Student: The target is a nucleotidyltransferase domain-containing protein from Clostridia bacterium: MCYNGFSHTGITSGGGIIMQEIARQYGLKLIVLFGSYGTEHFKAGDSDIDLALLSHTPLTEQQYLALLAAFSRYFGYSKIDLVDLRKASGLLKYQIATQGRLLYEEQEGDFLRYSLYCFRYYYDTAKFRRERQAFLAQQLEELAHEQD

The starting design is a 71-residue minibinder: ETPFQEFLKREIAELRSILAASAAAMEEITQHINETKSKKRKKRFENLLIQYQEFYAAVAAKLKEALRLLQ

Modelled complex:
């Protein structure tokens, strides 16, 4: 149940209907708010509103600019920072998965599934790093003990 | 402190440990390069050093990003 400006009831106050319309127009699966907006650390005029997007297909530059304009109108605020979740670093993906506030998901559970993917992705990446370190250390030990 | 901040602190500690160990390994490889007389073994040490340098750079970049996100 959601009683913030993102109601799913179709109320016309600039909340849920506009967010759904933006998402459908640009083929978005997820819109996630992160960063300081809506917290005590947000400084109006100075802080960005940070939004993470997941789309069905890669966003073009024209779509990116159109989305900036659409979100600026939605929030009544000019400093919008858009993050493409397809291109975000593993740590940034993890931050969004753990600290993000869901504004829109195309299907119920999309954000949970994305979050589980982020956790698995990070675990697998860390495991690979440890395996690479062990491999290099083993190569050094073997080479150092070989006869000339 | 958020769960993400706790995660970052643990990650930073692990990354720093990896960098320290890798730096020590690169110093050891450099010594072997200077001391080894066989051209073949010297080249193998040089190739291993390149691989360590690439690994070190990747881990250092991750550490820099983690520190930025903790700020």

Where do they meet?

Tutor: Two binder helices lie along a mostly helical site. At one end are the target's L91, L92, Y94, Q95, Q99 and Y122. The middle includes R129, R130, R132 and L136, and the far end runs past L140 and L143 to the acidic loop residues E146 and D148. All structures and binding outcomes here are computed, not measured.

Student: The binder's F45 rests against the target's L143. What does F45→W do?

Tutor: Predicted affinity is about the same. The larger ring also reaches the target's L140 and A144, but the binder's H32 loses A144, so the gain and loss may cancel. The starting design remains the baseline.

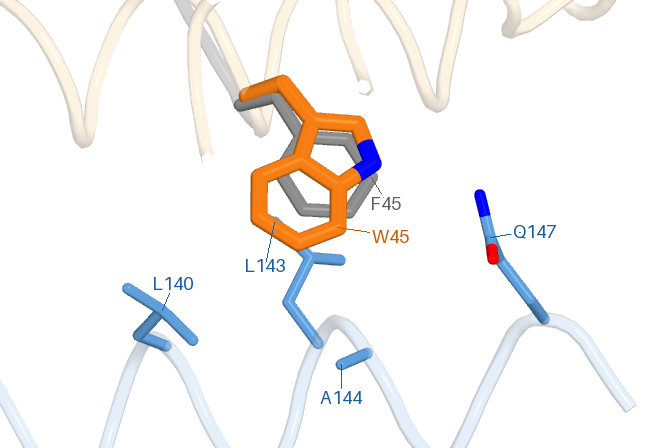
F45→W near the target's L140, L143 and A144, with the old side chain gray, the new one orange and target residues blue. Throughout, dashed lines are the polar contacts of just the one model drawn; the text goes by what most predictions agree on, which may be fewer bonds.

Student: The binder's T2, in a loop, hydrogen-bonds to the target's Q99. What about T2→L?

Tutor: It ranks level with the baseline and is not kept. Leucine only grazes Q99 and has no hydroxyl, which suggests that this hydrogen bond contributes little.

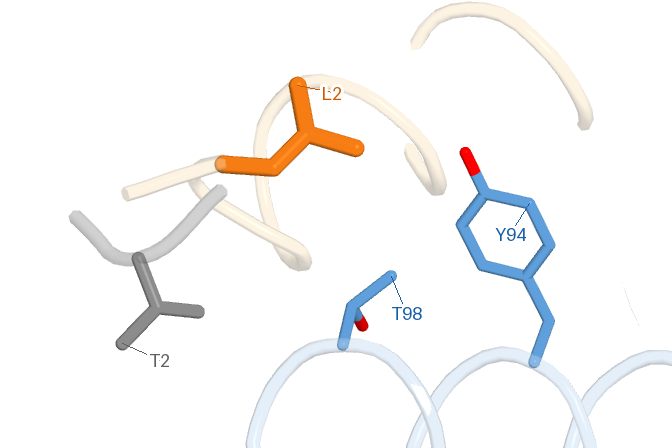
T2→L near the target's Y94 and T98, with the old binder laid onto the new pose.

Student: The binder's E11 packs against and hydrogen-bonds to the target's Y122, and forms a salt bridge with R129. Its F55 lies against R129, R132, Q133 and L136. How do E11→K and F55→L fare together?

Tutor: They are predicted to impair binding severely, and are dropped. The variant has no reliable pose. Lysine would put a positive charge beside R129, and leucine would cover less surface than the ring. Either could be responsible.

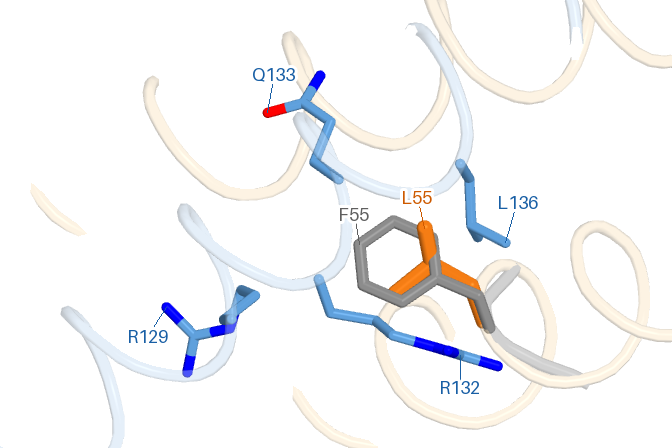
F55→L near the target's R129, R132, Q133 and L136, with the variant laid onto the earlier pose.

Student: What about L15→I with K62→P? The binder's L15 touches the target's R129, and its K62 touches L91.

Tutor: The prediction hardly moves, so the baseline stays. Both new residues only brush those partners, while the binder's E14 gains a salt bridge to R129 and its L69 reaches L92. Those gains may compensate, even though proline usually strains a helix.

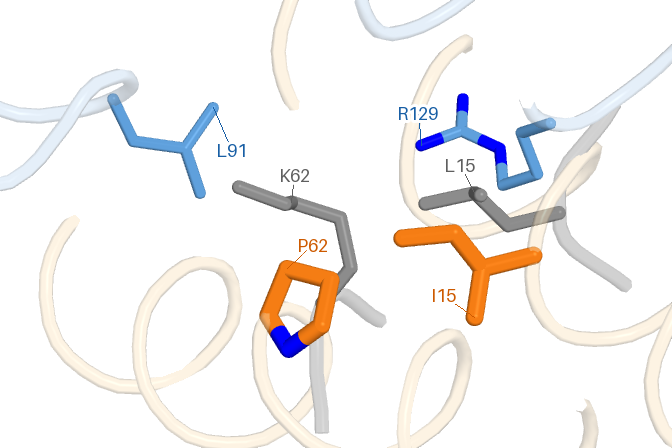
K62→P and L15→I near the target's L91 and R129.

Student: Back at the binder's F45, against the target's L143, what does F45→Y give?

Tutor: Predicted affinity is essentially unchanged, and F45 stays. Tyrosine keeps the L143 contact, while the binder's H32 loses A144. The added hydroxyl finds no evident partner.

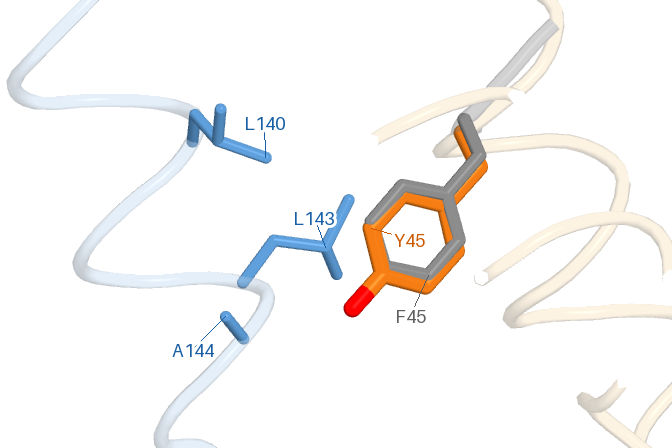
F45→Y near the target's L140, L143 and A144.

Student: The binder's F7 sits among the target's L91, Y94 and Y122. And F7→M?

Tutor: It comes out even in the prediction and is not adopted. Methionine reaches the same residues, so a long, flexible hydrophobic chain can apparently stand in for the ring.

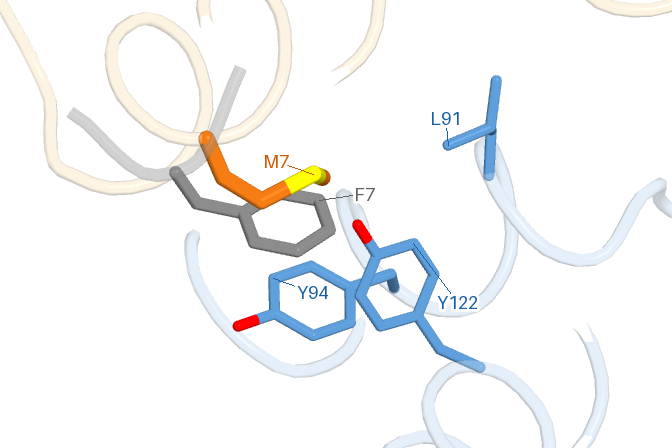
F7→M near the target's L91, Y94 and Y122.

Student: What happens with K62→L, where the binder's lysine lies against the target's L91?

Tutor: That is predicted to improve binding, and it becomes the baseline. Leucine keeps the L91 contact, the binder's E65 now packs against S89, and its L69 reaches L92. A nonpolar, helix-friendly side chain probably suits L91 better than lysine. Losing the charge may not be enough, since the proline variant does that with no gain.

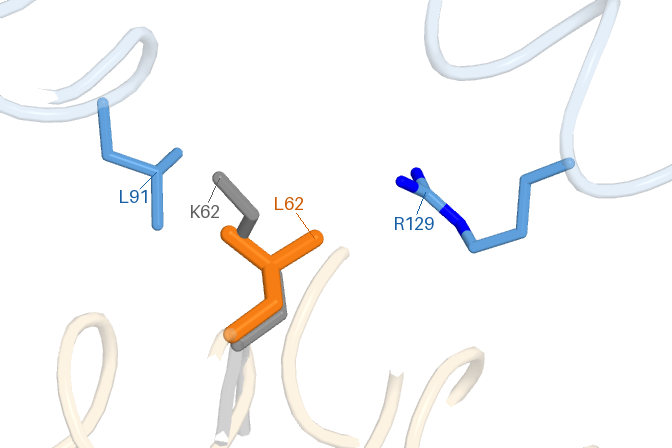
K62→L near the target's L91 and R129.

Student: The binder's F4 meets the target's Y94, Q95 and Q99, and its L8 meets L91. What about F4→L with L8→G?

Tutor: Predicted affinity is far lower, so neither is kept. L4 shifts to the target's F119, and G8 scarcely touches Y94. The binder's L62 gains R129, but F7 loses L91, E11 loses its hydrogen bond to Y122, and E65 stops packing against S89. Shrinking both side chains seems to unseat this end, and glycine may loosen the helix, though their effects cannot be separated.

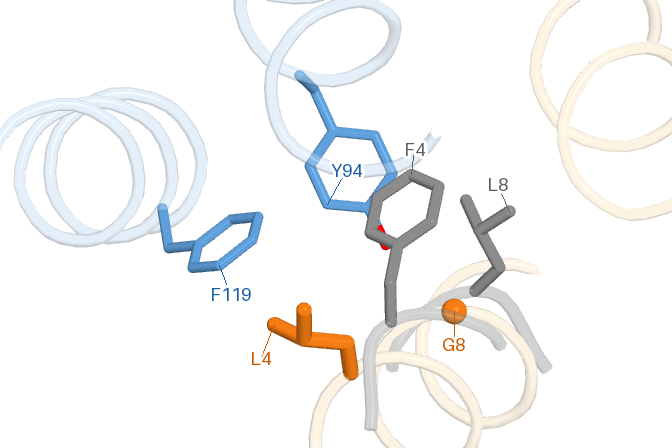
F4→L and L8→G near the target's Y94 and F119, with the old binder laid onto the new pose.

Student: And F45→L, replacing the binder's ring on the target's L143?

Tutor: It ranks about the same, leaving the baseline in place. Leucine holds L143, which the binder's L48 now touches too, while its R41 loses a backbone hydrogen bond to E146 and its packing against D148. Position 45 seems content with various sizeable hydrophobic side chains.

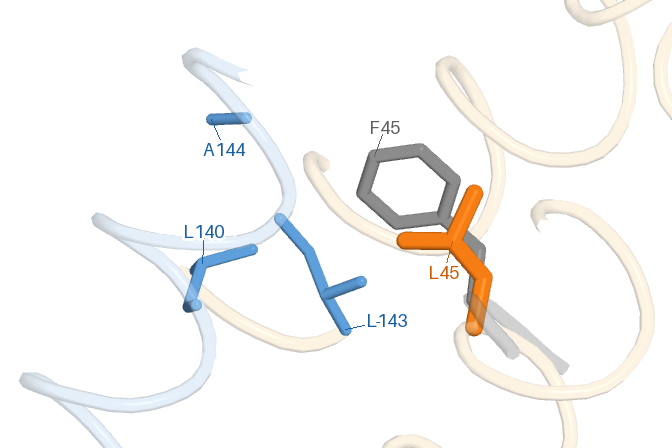
F45→L near the target's L140, L143 and A144.

Student: The binder's L69 now touches the target's L91 and L92. What does L69→M do?

Tutor: This variant comes out ahead in the prediction, so M69 joins L62 in the baseline. Methionine keeps both contacts and extends to the target's Q95, although the binder's E65 stops packing against S89. The longer, unbranched chain probably follows this surface better.

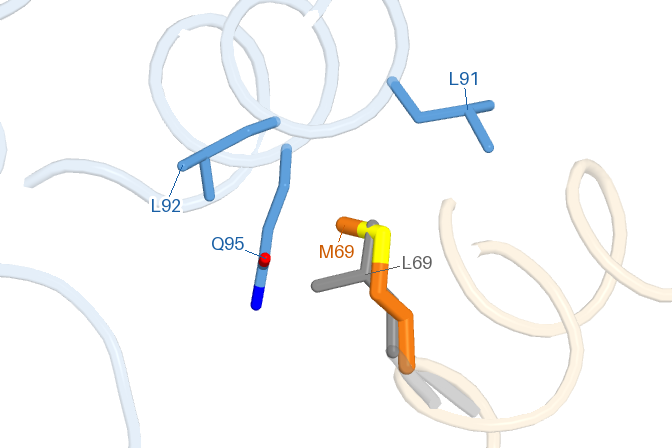
L69→M near the target's L91, L92 and Q95.

Student: The binder's R41 hydrogen-bonds to the backbone of the target's L143 and lies against D148, forming a salt bridge. How does R41→K compare?

Tutor: Predicted binding holds steady, and R41 stays. Lysine gives up D148 but packs against L143 and hydrogen-bonds to the backbone of L143 and E146. Either positive side chain seems able to find partners here.

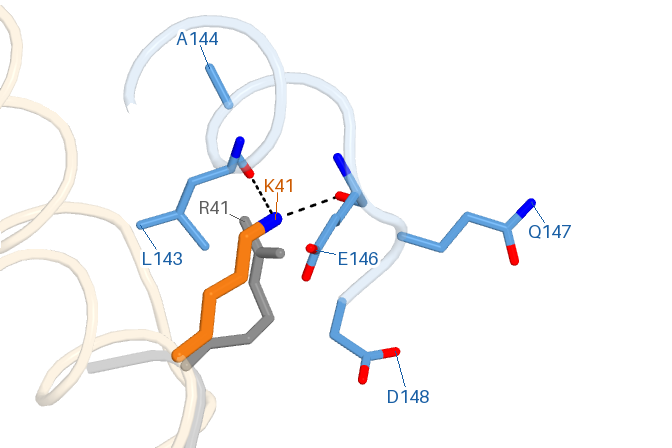
R41→K near the target's L143, A144, E146 and D148.

Student: What about F45→A with Q51→M? The binder's F45 covers the target's L143, and its Q51 touches L136 and hydrogen-bonds to R132.

Tutor: The pair is predicted to diminish binding sharply and is discarded. No dependable pose emerges. Alanine lacks the bulk of the residues tolerated at 45, and methionine cannot replace glutamine's hydrogen bond, but which matters more is unresolved.

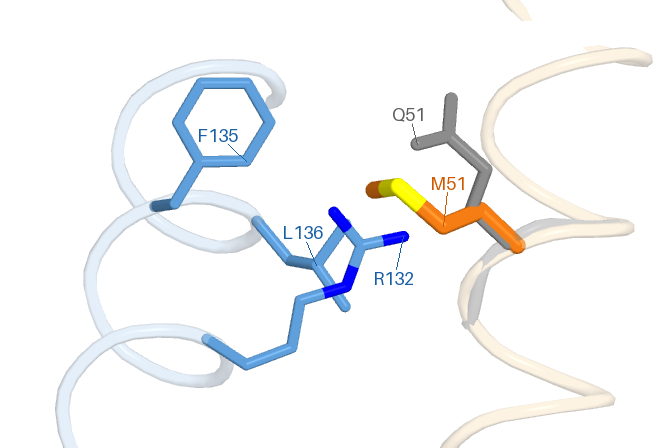
Q51→M near the target's R132, F135 and L136, with the variant laid onto the earlier pose.

Student: The binder's Y52 packs against the target's L136 and hydrogen-bonds to the backbone of L136 and A137. What does Y52→K bring?

Tutor: It comes out behind in the prediction, so Y52 stays. Lysine still touches L136, but the hydrogen bonds disappear. Tyrosine's rigid ring probably serves both to cover the leucine and to hold a hydroxyl against the backbone.

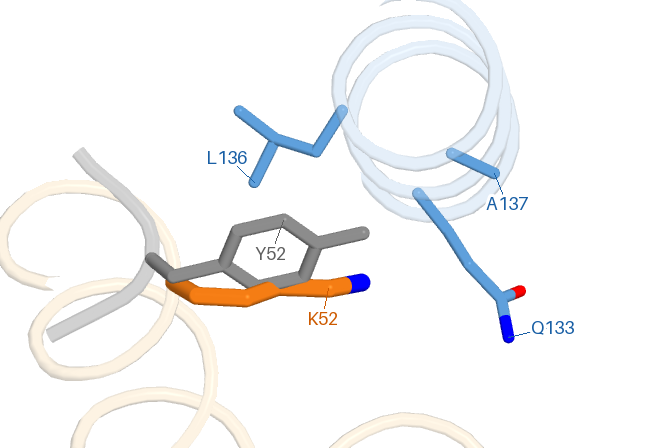
Y52→K near the target's Q133, L136 and A137.

Student: In the current baseline, the binder's L8 only skims the target's L91. What about L8→F?

Tutor: It ranks far lower and is set aside. The new ring does settle against L91, but the binder's F7 loses L91 and its F4 loses Y94. The extra bulk appears to displace its neighbours, so a closer contact at one position can cost the wider interface.

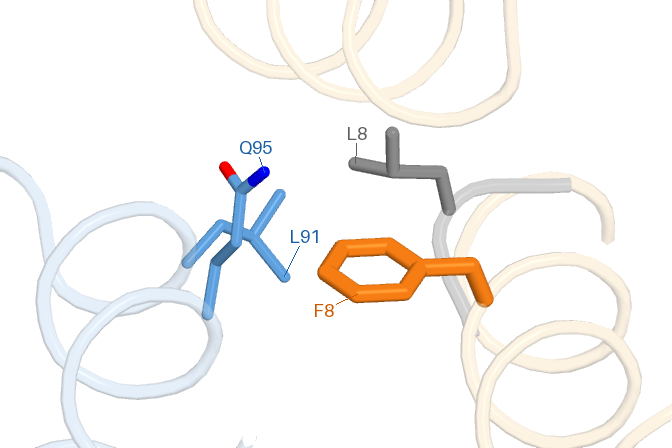
L8→F near the target's L91 and Q95.

Student: And F7→V, at the binder's ring among the target's L91, Y94 and Y122?

Tutor: Predicted affinity is lower, and F7 is retained. Valine keeps the tyrosines but misses L91. The binder's L8 and E11 move against L91 and its E14 against R130, while E65 loses L91 and M69 loses Q95. Since methionine is tolerated, reach probably matters more than aromaticity.

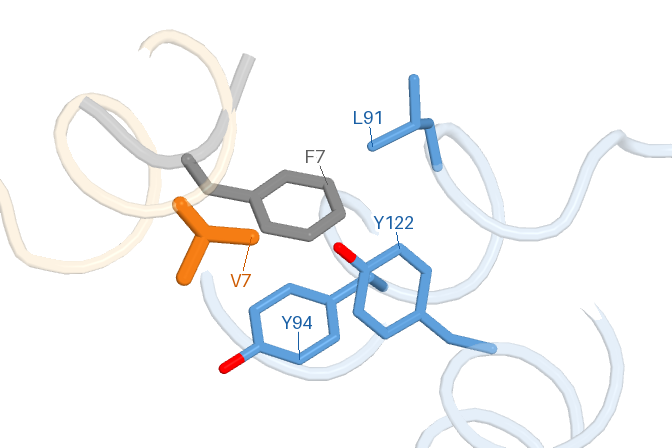
F7→V near the target's L91, Y94 and Y122.

Student: The binder's L15 rests on the target's R129, and its S38, in a loop, has no lasting target contact. What do L15→Y and S38→N do together?

Tutor: They are predicted to boost binding, and both enter the baseline. Y15 only brushes the target's L91 and R129, and N38 only brushes D148. The binder's R41 gains a backbone hydrogen bond to A144, and its L62 packs against R129. The binder may be seated a little differently, but the light direct contacts do not explain the gain, and neither change can be credited alone.

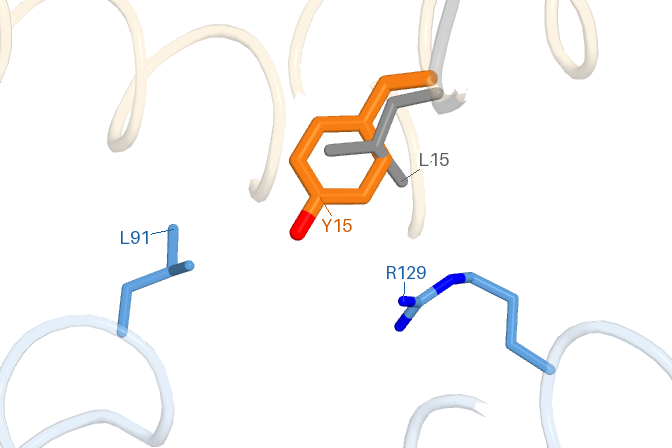
L15→Y near the target's L91 and R129.

Student: Which design is best overall?

Tutor: The one carrying K62→L, L69→M, L15→Y and S38→N. It ranks far higher than the start, with a confidently predicted interface: ETPFQEFLKREIAEYRSILAASAAAMEEITQHINETKNKKRKKRFENLLIQYQEFYAAVAALLKEALRMLQ

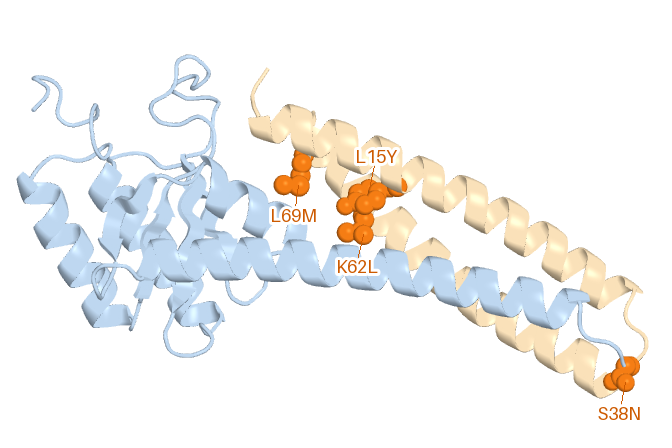
The final complex, with the target pale blue, the binder pale orange and side chains that differ from the start as orange spheres.

Student: So what does this target want from a binder?

Tutor: Around the target's L91, L92 and Y94, the predictions favor hydrophobic side chains that fit: phenylalanine or methionine at binder position 7, leucine at 62 and methionine at 69. They favor keeping F4 and L8, though F4 is changed only in a pair.

In the middle, the modelled interface sets the binder's acidic E11 and E14 against R129 and R130, with F55 as a broad packing surface and Q51 hydrogen-bonded to R132. Evidence for E11, F55 and Q51 comes from paired changes, as does that for Y15 and N38. Y52 has direct support, offering a ring for L136 and a hydroxyl for the backbone. At the far end, the predictions accept a sizeable hydrophobic residue at 45 against L143, and arginine or lysine at 41 by the acidic loop.

They argue against a bulky ring at 8, a short side chain at 7 and lysine at 52. They also disfavor shrinking 4 and 8 together, reversing the charge at 11 while trimming 55, and stripping 45 while removing the hydrogen bond at 51.